# Nanobody mutations against a Pricia single-stranded DNA-binding protein

Target, single-stranded DNA-binding protein from Pricia (possibly one domain): MNAIKNRVQLIGNLGQDPEIVTLESGSKLARFSLATSDYYKNVKGEKVEDTQWHNIVAWGKTAEIVESYLTKGKQVAVEGKLIHRSYENTEGEKKYTTEIRCNELLMLGK

Starting nanobody (both chains numbered sequentially): EVQLVESGGGVVQPGGSLRLSCVASRITVSDVAMAWYRQTPGNQRDWLATIFRDGVTYYADSVKGRFTVSRDNAKNTVYLQMNSLRPEDTALYYCRDGKYGYWGQGTLVTVSS

Co-folded model of the target and the binder:
């Protein structure tokens, strides 16, 4: 496996409690949003916060960790790969989403 | 308490279509993940499809391309559109909320010639 071909690392905070789905044979799918914040100064010298939201998806044992330990506001480090996928709504419209499939998760103590 | 009521089941021939509904009370379907499952006698409930609060959907491989989950937030209702039905789709179909885990009573779908 060549992890460097598609690798994302983020540190941020959960925006809401994770969503958990139980699949066949009891395995889990977990999904949560992760906020990352940057700061810069605008032309008036005022600090401005720039927040980006990332969709994180976890499967199996990683999803069980998410279910057991992650709640709104928790700070985590995520390592995974970037996934671009499509799906169709009921009206036949093609929709696109970008997700990070979480490979490793580290809870941060603050 | 949260209440989920499924409807729309019935008898259809192979190749036919049905649309199931799940009307929710005391929970807002757009605030939580909502999922569909089915069960045959003597077996565990099998996950079929989920719609997450942001509208993104996931499907079990056995139904991908044939089943579509959707919702109508104004009616607080989740749907399962089932196309190209097969005899093995015969089952009791349930919806479930992803936050509290409440189940509906189920609606029976029978696919037979």
């Amino acid at each position: 496996m060549n992890a460097i071909k598609n690798r994302v690392q983020l540190i941020g905070n959960l925006g809401q409690d994770p969503e958990i789905v139980t699949l066949e044979s009891g395995s889990k799918l977990a999904r949560f949003s992760l906020a990352t914040s940057d700061y810069y100064k605008n032309v008036k010298g005022e600090k401005v916060e720039d927040t980006q939201w990332h969709n994180i998806v976890a499967w199996g044992k990683t999803a069980e960790i998410v279910e057991s330990y992650l709640t709104k506001g928790k700070q985590v480090a995520v390592e995974g790969k970037l996934i671009h996928r499509s799906y169709e709504n009921t009206e036949g419209e093609k929709k696109y989403t970008t997700e990070i499939r979480c490979n490793e998760l580290l809870m941060l103590g603050k | 308490e949260v209440q989920l009521v499924e409807s729309g089941g019935g008898v259809v021939q192979p190749g036919g279509s049905l649309r199931l509904s799940c009307v929710a009370s005391r929970i807002t379907v757009s605030d939580v993940a909502m999922a569909w499952y089915r069960q045959t006698p003597g077996n565990q409930r099998d996950w079929l499809a989920t719609i997450f609060r942001d509208g993104v959907t996931y499907y079990a491989d056995s139904v991908k391309g044939r089943f579509t989950v959707s919702r109508d937030n104004a009616k607080n209702t989740v749907y399962l559109q089932m196309n190209s039905l097969r005899p093995e789709d015969t089952a009791l179909y349930y919806c479930r909320d992803g936050k509290y885990g409440y189940w509906g009573q189920g609606t029976l779908v029978t696919v037979s010639s």

The structures and the effect of every mutation were inferred from computational predictions, not measured.

## G98N, K99R

The calculation favored G98N with K99R, and this variant became the working design. In CDR3, Asn98 grazed the target's Ile20 and Val21, where glycine had grazed only Ile20. Neither lysine nor arginine at 99 held a steady contact, so the contacts offered little explanation.

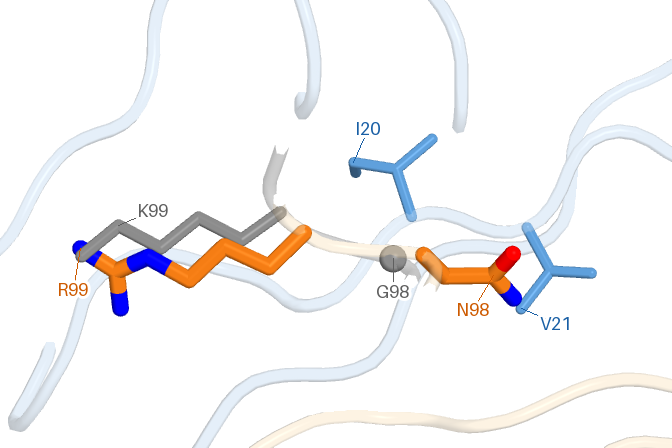
G98N and K99R near target Ile20 and Val21, with old side chains gray, new ones orange and target residues blue. In every panel, a dashed line is a polar contact in that particular model; the description keeps to bonds found in a majority of the models.

## R53Y, D54Q, V56Y

The CDR2 variant R53Y, D54Q, V56Y was predicted to bind far worse. Binder Arg53 and Asp54 had formed salt bridges with target Glu19 and Arg31, respectively, while Val56 lay against Arg31, Tyr87 and Thr97. No reliable placement emerged, possibly because both charges were gone.

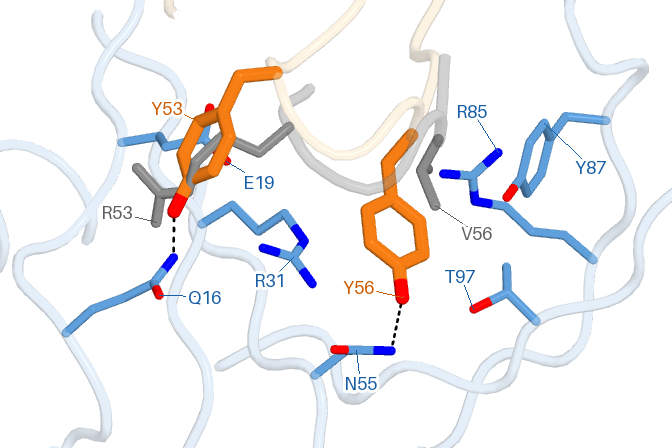
V56Y and R53Y with target Gln16, Glu19, Arg31 and Tyr87.

## F52H, D54N, V56A

F52H, D54N and V56A together were strongly disfavored by the calculation, which found no convincing binding mode. The binder's Phe52 had covered target Glu19, Val21, Leu29 and Arg31. A more polar ring and a smaller residue at 56 may have weakened this packing, while asparagine lacked the charge that paired with Arg31.

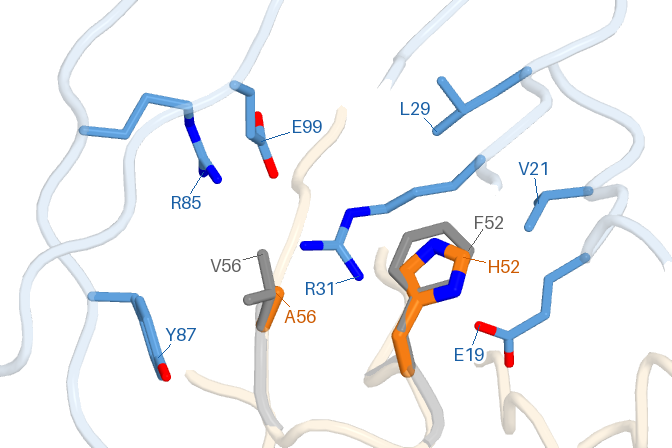
F52H and V56A overlaid on the working design, near target Val21, Leu29 and Arg31.

## D54W, T57Q, Y58W

With D54W, T57Q and Y58W, predicted binding was much worse and the orientation uncertain. Binder Tyr58 had rested on target Leu29, Trp59 and Arg85 and hydrogen-bonded to Glu99. Tryptophan kept an aromatic ring but lacked the hydroxyl, and the Asp54 charge was removed too.

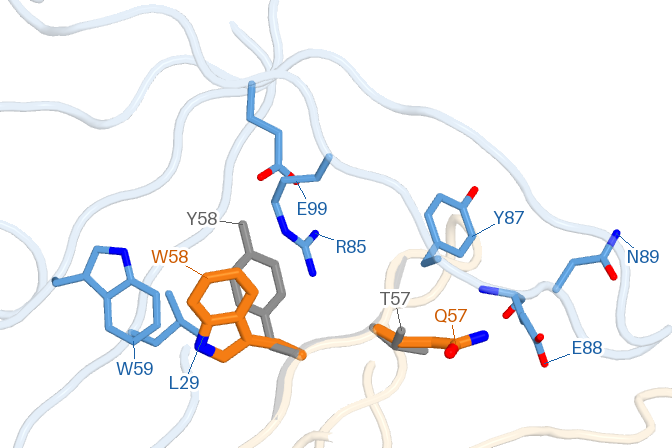
Y58W and T57Q overlaid on the working design, near target Trp59, Arg85 and Glu99.

## T57R, Y58G, N98S

The calculation heavily disfavored T57R, Y58G and N98S, and gave no dependable complex. Glycine removed the whole Tyr58 side chain. Binder Thr57 had bonded to target Arg85 through its backbone, so arginine there may also have brought like charges together.

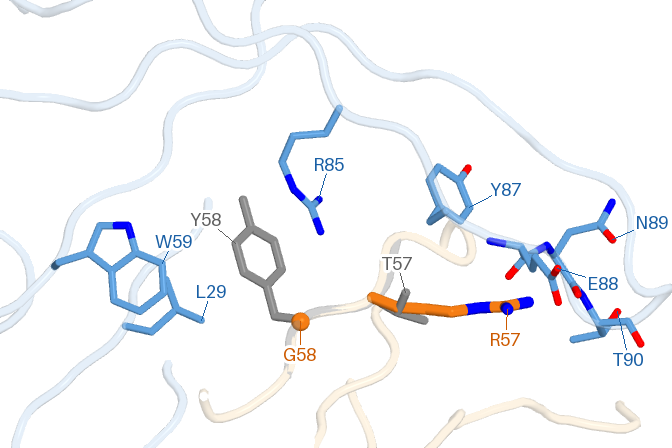
Y58G and T57R overlaid on the working design, near target Leu29, Trp59 and Arg85.

## G55K, T57L, N98P

The variant carrying G55K, T57L and N98P was predicted to bind better and became the working design. Leu57 kept the backbone bond to target Arg85 and added packing against Tyr87 and Asn89. Pro98 settled onto target Val21, whereas Lys55, like glycine, only brushed Tyr87.

Binder Tyr59 and Arg99 gained hydrogen bonds to the backbones of target Glu88 and Pro18, and framework Thr68 reached target Thr90. Binder Tyr37 lost its bond to the target's Thr22 backbone. The added nonpolar contact plausibly helped.

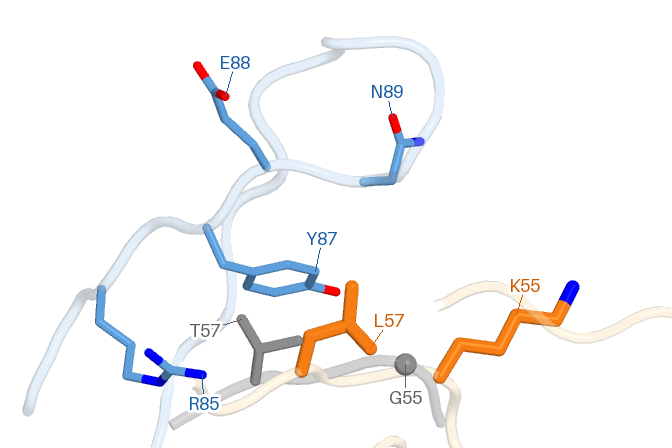
T57L and G55K beside target Arg85, Tyr87, Glu88 and Asn89.

## D54S, Y58M, Y100F

D54S, Y58M and Y100F gave far worse predicted binding, with no trustworthy placement. Serine could not form a salt bridge with target Arg31, and methionine offered neither a ring nor a hydroxyl for target Glu99. These seemed likelier causes than the change at binder Tyr100, which had only skimmed target Asp17.

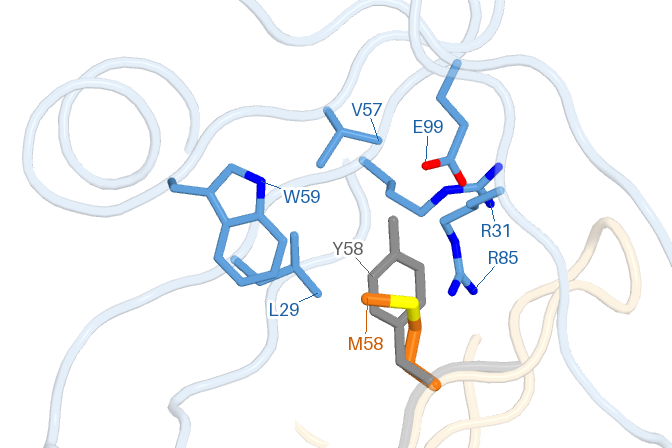
Y58M overlaid on the working design, near target Leu29, Trp59, Arg85 and Glu99.

## L57A, Y58A, Y59S

The combination L57A, Y58A, Y59S was sharply disfavored by the calculation, and its position on the target was unresolved. Shortening these CDR2 side chains probably stripped away packing along target Arg85 to Asn89 and over Trp59. This time Asp54 was intact, so that residue alone did not suffice.

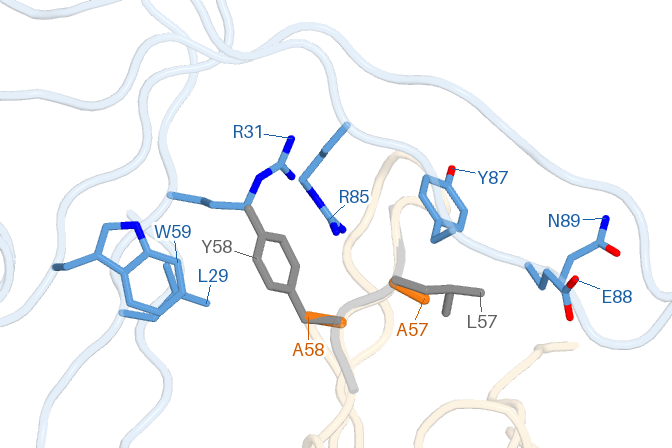
Y58A and L57A overlaid on the working design, near target Trp59, Arg85, Tyr87 and Asn89.

## D54Y, V56L, R99W

For D54Y, V56L and R99W, the model predicted much worse binding and no clear arrangement. Binder Arg99 had hydrogen-bonded to the target's Pro18 backbone and Glu67 and leaned on Ile20. Tryptophan may have suited those polar partners poorly, though the loss of Asp54 confounded that reading.

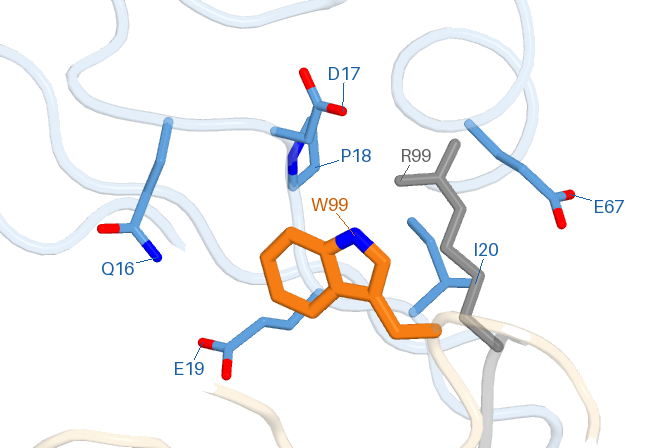
R99W overlaid on the working design, near target Pro18, Ile20 and Glu67.

## A33Y, D54T, R99F

A33Y, D54T and R99F were together strongly disfavored, leaving no credible modelled complex. In CDR1, Ala33 had sat against target Glu19 and bonded to it through the backbone, so a ring there may have been crowded. The other mutations removed the polar side chains that had engaged target Arg31 and Pro18.

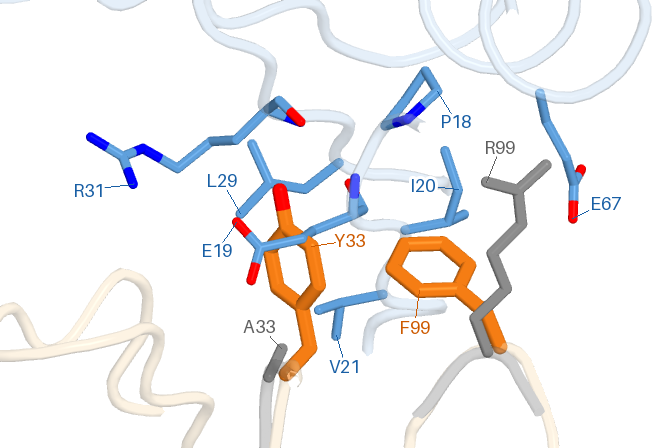
R99F and A33Y overlaid on the working design, near target Pro18, Glu19 and Ile20.

## L57T, P98N

Reverting two positions with L57T and P98N made predicted binding far worse. Thr57 retained the backbone bond to target Arg85 but lost the packing on Tyr87 and Asn89, and Asn98 only grazed Ile20 and Val21. The binder's Tyr59 and Arg99 lost their bonds to the Glu88 and Pro18 backbones, although its Tyr37 regained Thr22. Since Lys55 remained, the earlier gain appeared to need Leu57, Pro98 or both.

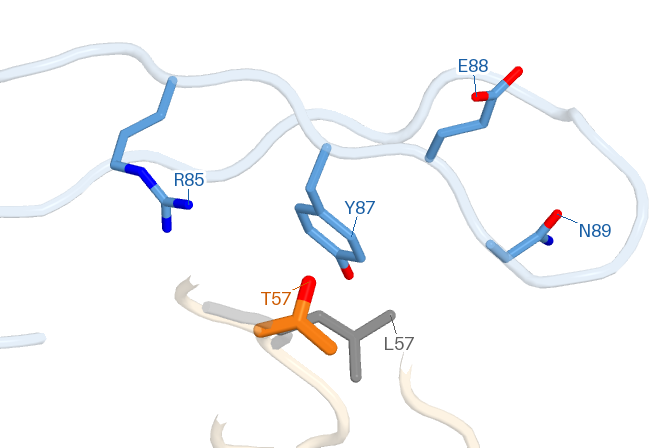
L57T beside target Arg85, Tyr87, Glu88 and Asn89.

## R53W, V56M, Y59G

The variant with R53W, V56M and Y59G was predicted to bind much worse. The nanobody adopted a different pose, with Trp53 against target Gln9 and Ala77 to Glu79, and no steady contacts from Met56 or Gly59. Losing the links from Arg53 to target Gln16 and Glu19 may have helped dislodge it.

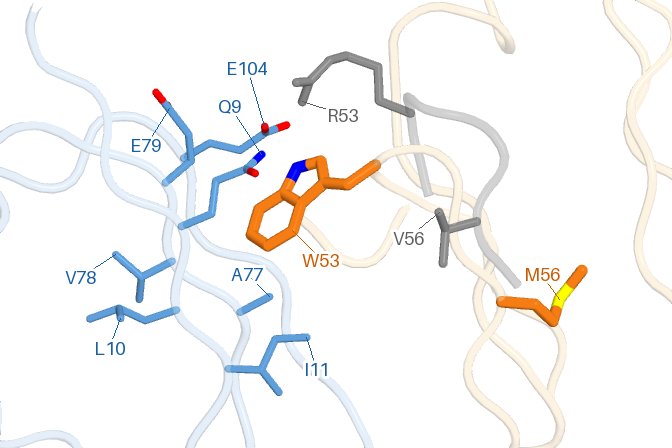
R53W and V56M near target Gln9, Ala77, Val78 and Glu79, with the earlier binder superimposed.

## V32Y, K55G, G101D

The calculation favored V32Y, K55G and G101D, making this the working design. In CDR1, Val32 had scarcely reached target Glu19, whereas Tyr32 packed against it and hydrogen-bonded to the Pro18 and Ile20 backbones. Gly55 still only brushed target Tyr87, and Asp101 had no steady partner. Tyr32 was therefore the likeliest contributor, though it was not tested alone.

Binder Tyr37 recovered its bond to target Thr22. Meanwhile, binder Trp47 and Thr50 left target Val21, and Arg99 released the Pro18 backbone.

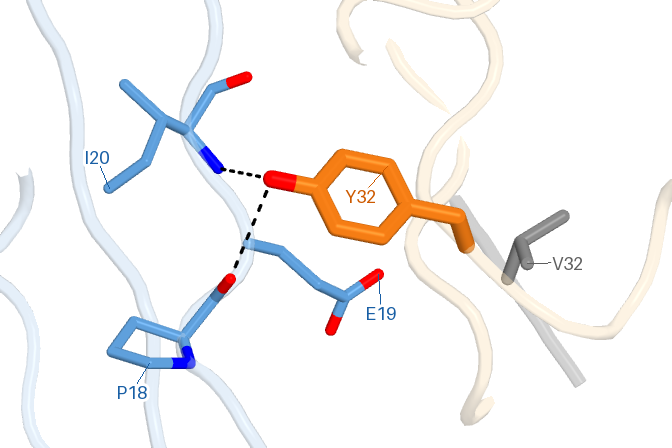
V32Y beside target Pro18, Glu19 and Ile20.

## Y32D, D54N

Predicted binding became far worse with Y32D and D54N. Asp32 lost both of the tyrosine's hydrogen bonds and put a negative charge near target Glu19. Asn54 still hydrogen-bonded to target Arg31, but without the salt bridge. Framework Thr68 and Gln81 also lost interactions with target Thr90. Either mutation could have driven the decline.

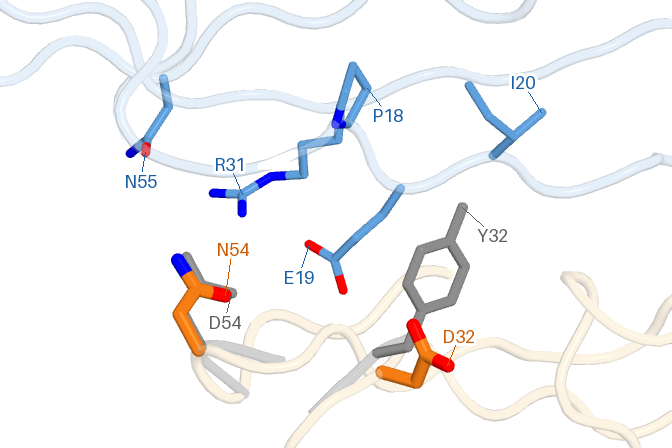
Y32D and D54N with target Pro18, Glu19, Ile20 and Arg31.

## R53L, L57Q, Y58G

R53L, L57Q and Y58G were heavily disfavored by the calculation, which settled on no reliable orientation. Leucine could not reproduce Arg53's side-chain bonds around target Gln16, Asp17 and Glu19. The other mutations made position 57 polar and removed the Tyr58 ring, probably weakening both ends of the CDR2 contact at once.

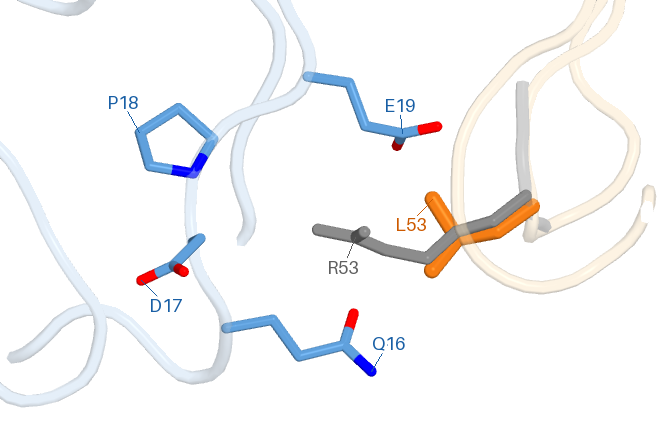
R53L overlaid on the working design, near target Gln16, Asp17, Pro18 and Glu19.

## A33M, R53Y, G55S

With A33M, R53Y and G55S, the nanobody was predicted to bind far worse. Met33 extended its packing to target Ile20 and Val21, and Ser55 remained peripheral. Tyr53 kept bonds to target Gln16 and Glu19 but lost the salt bridge and the bond to the Asp17 backbone.

Binder Phe52 and Val56 lost contact with target Val21 and Thr97, respectively, while Trp47 gained packing on Val21 and Tyr58 a bond to Arg85. The new contacts evidently did not compensate, perhaps because the charge at 53 mattered more.

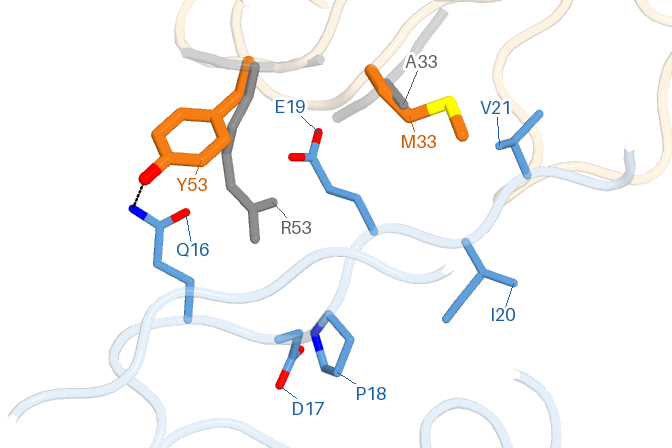
R53Y and A33M beside target Gln16 through Val21.

## What the predictions favor at this site

The best design was the V32Y, K55G, G101D variant, predicted to bind far better than the start, with a confidently modelled interface. It differed from the starting nanobody by V32Y, T57L, G98P, K99R and G101D.

Final sequence: EVQLVESGGGVVQPGGSLRLSCVASRITVSDYAMAWYRQTPGNQRDWLATIFRDGVLYYADSVKGRFTVSRDNAKNTVYLQMNSLRPEDTALYYCRDPRYDYWGQGTLVTVSS

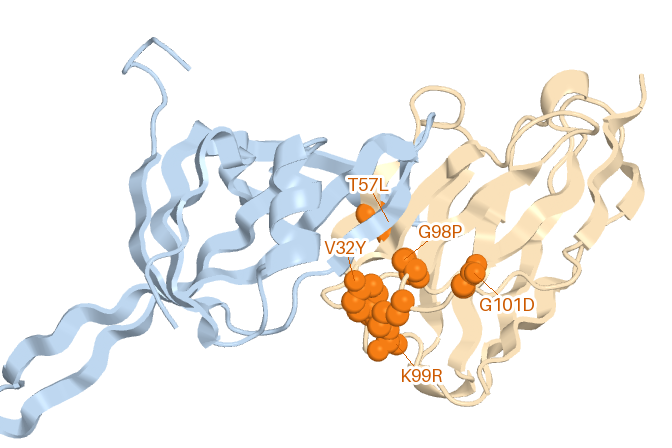
The final complex, with the target pale blue, the binder pale orange and side chains that differ from the start as orange spheres.

The predictions favor an interface centered on CDR2, with a positive Arg53 facing target Glu19 and a negative Asp54 facing target Arg31. They favor keeping Phe52 over target Val21 and Leu29, a compact Val56 against Arg31 and Thr97, and Tyr58 with its ring on Trp59 and Arg85 and a hydrogen bond to Glu99.

Around that core, the favored designs added nonpolar packing, with Leu57 on target Tyr87 and Asn89 and Pro98 on Val21. Binder Tyr32 and Tyr59 supplied hydrogen bonds to the target backbone, and a small Ala33 sat beside Glu19.

The calculations argue against neutralizing binder positions 53 or 54, replacing Tyr58, resizing Val56 or placing an acid near target Glu19. Every variant changed several residues, so these single-position preferences remain inferences.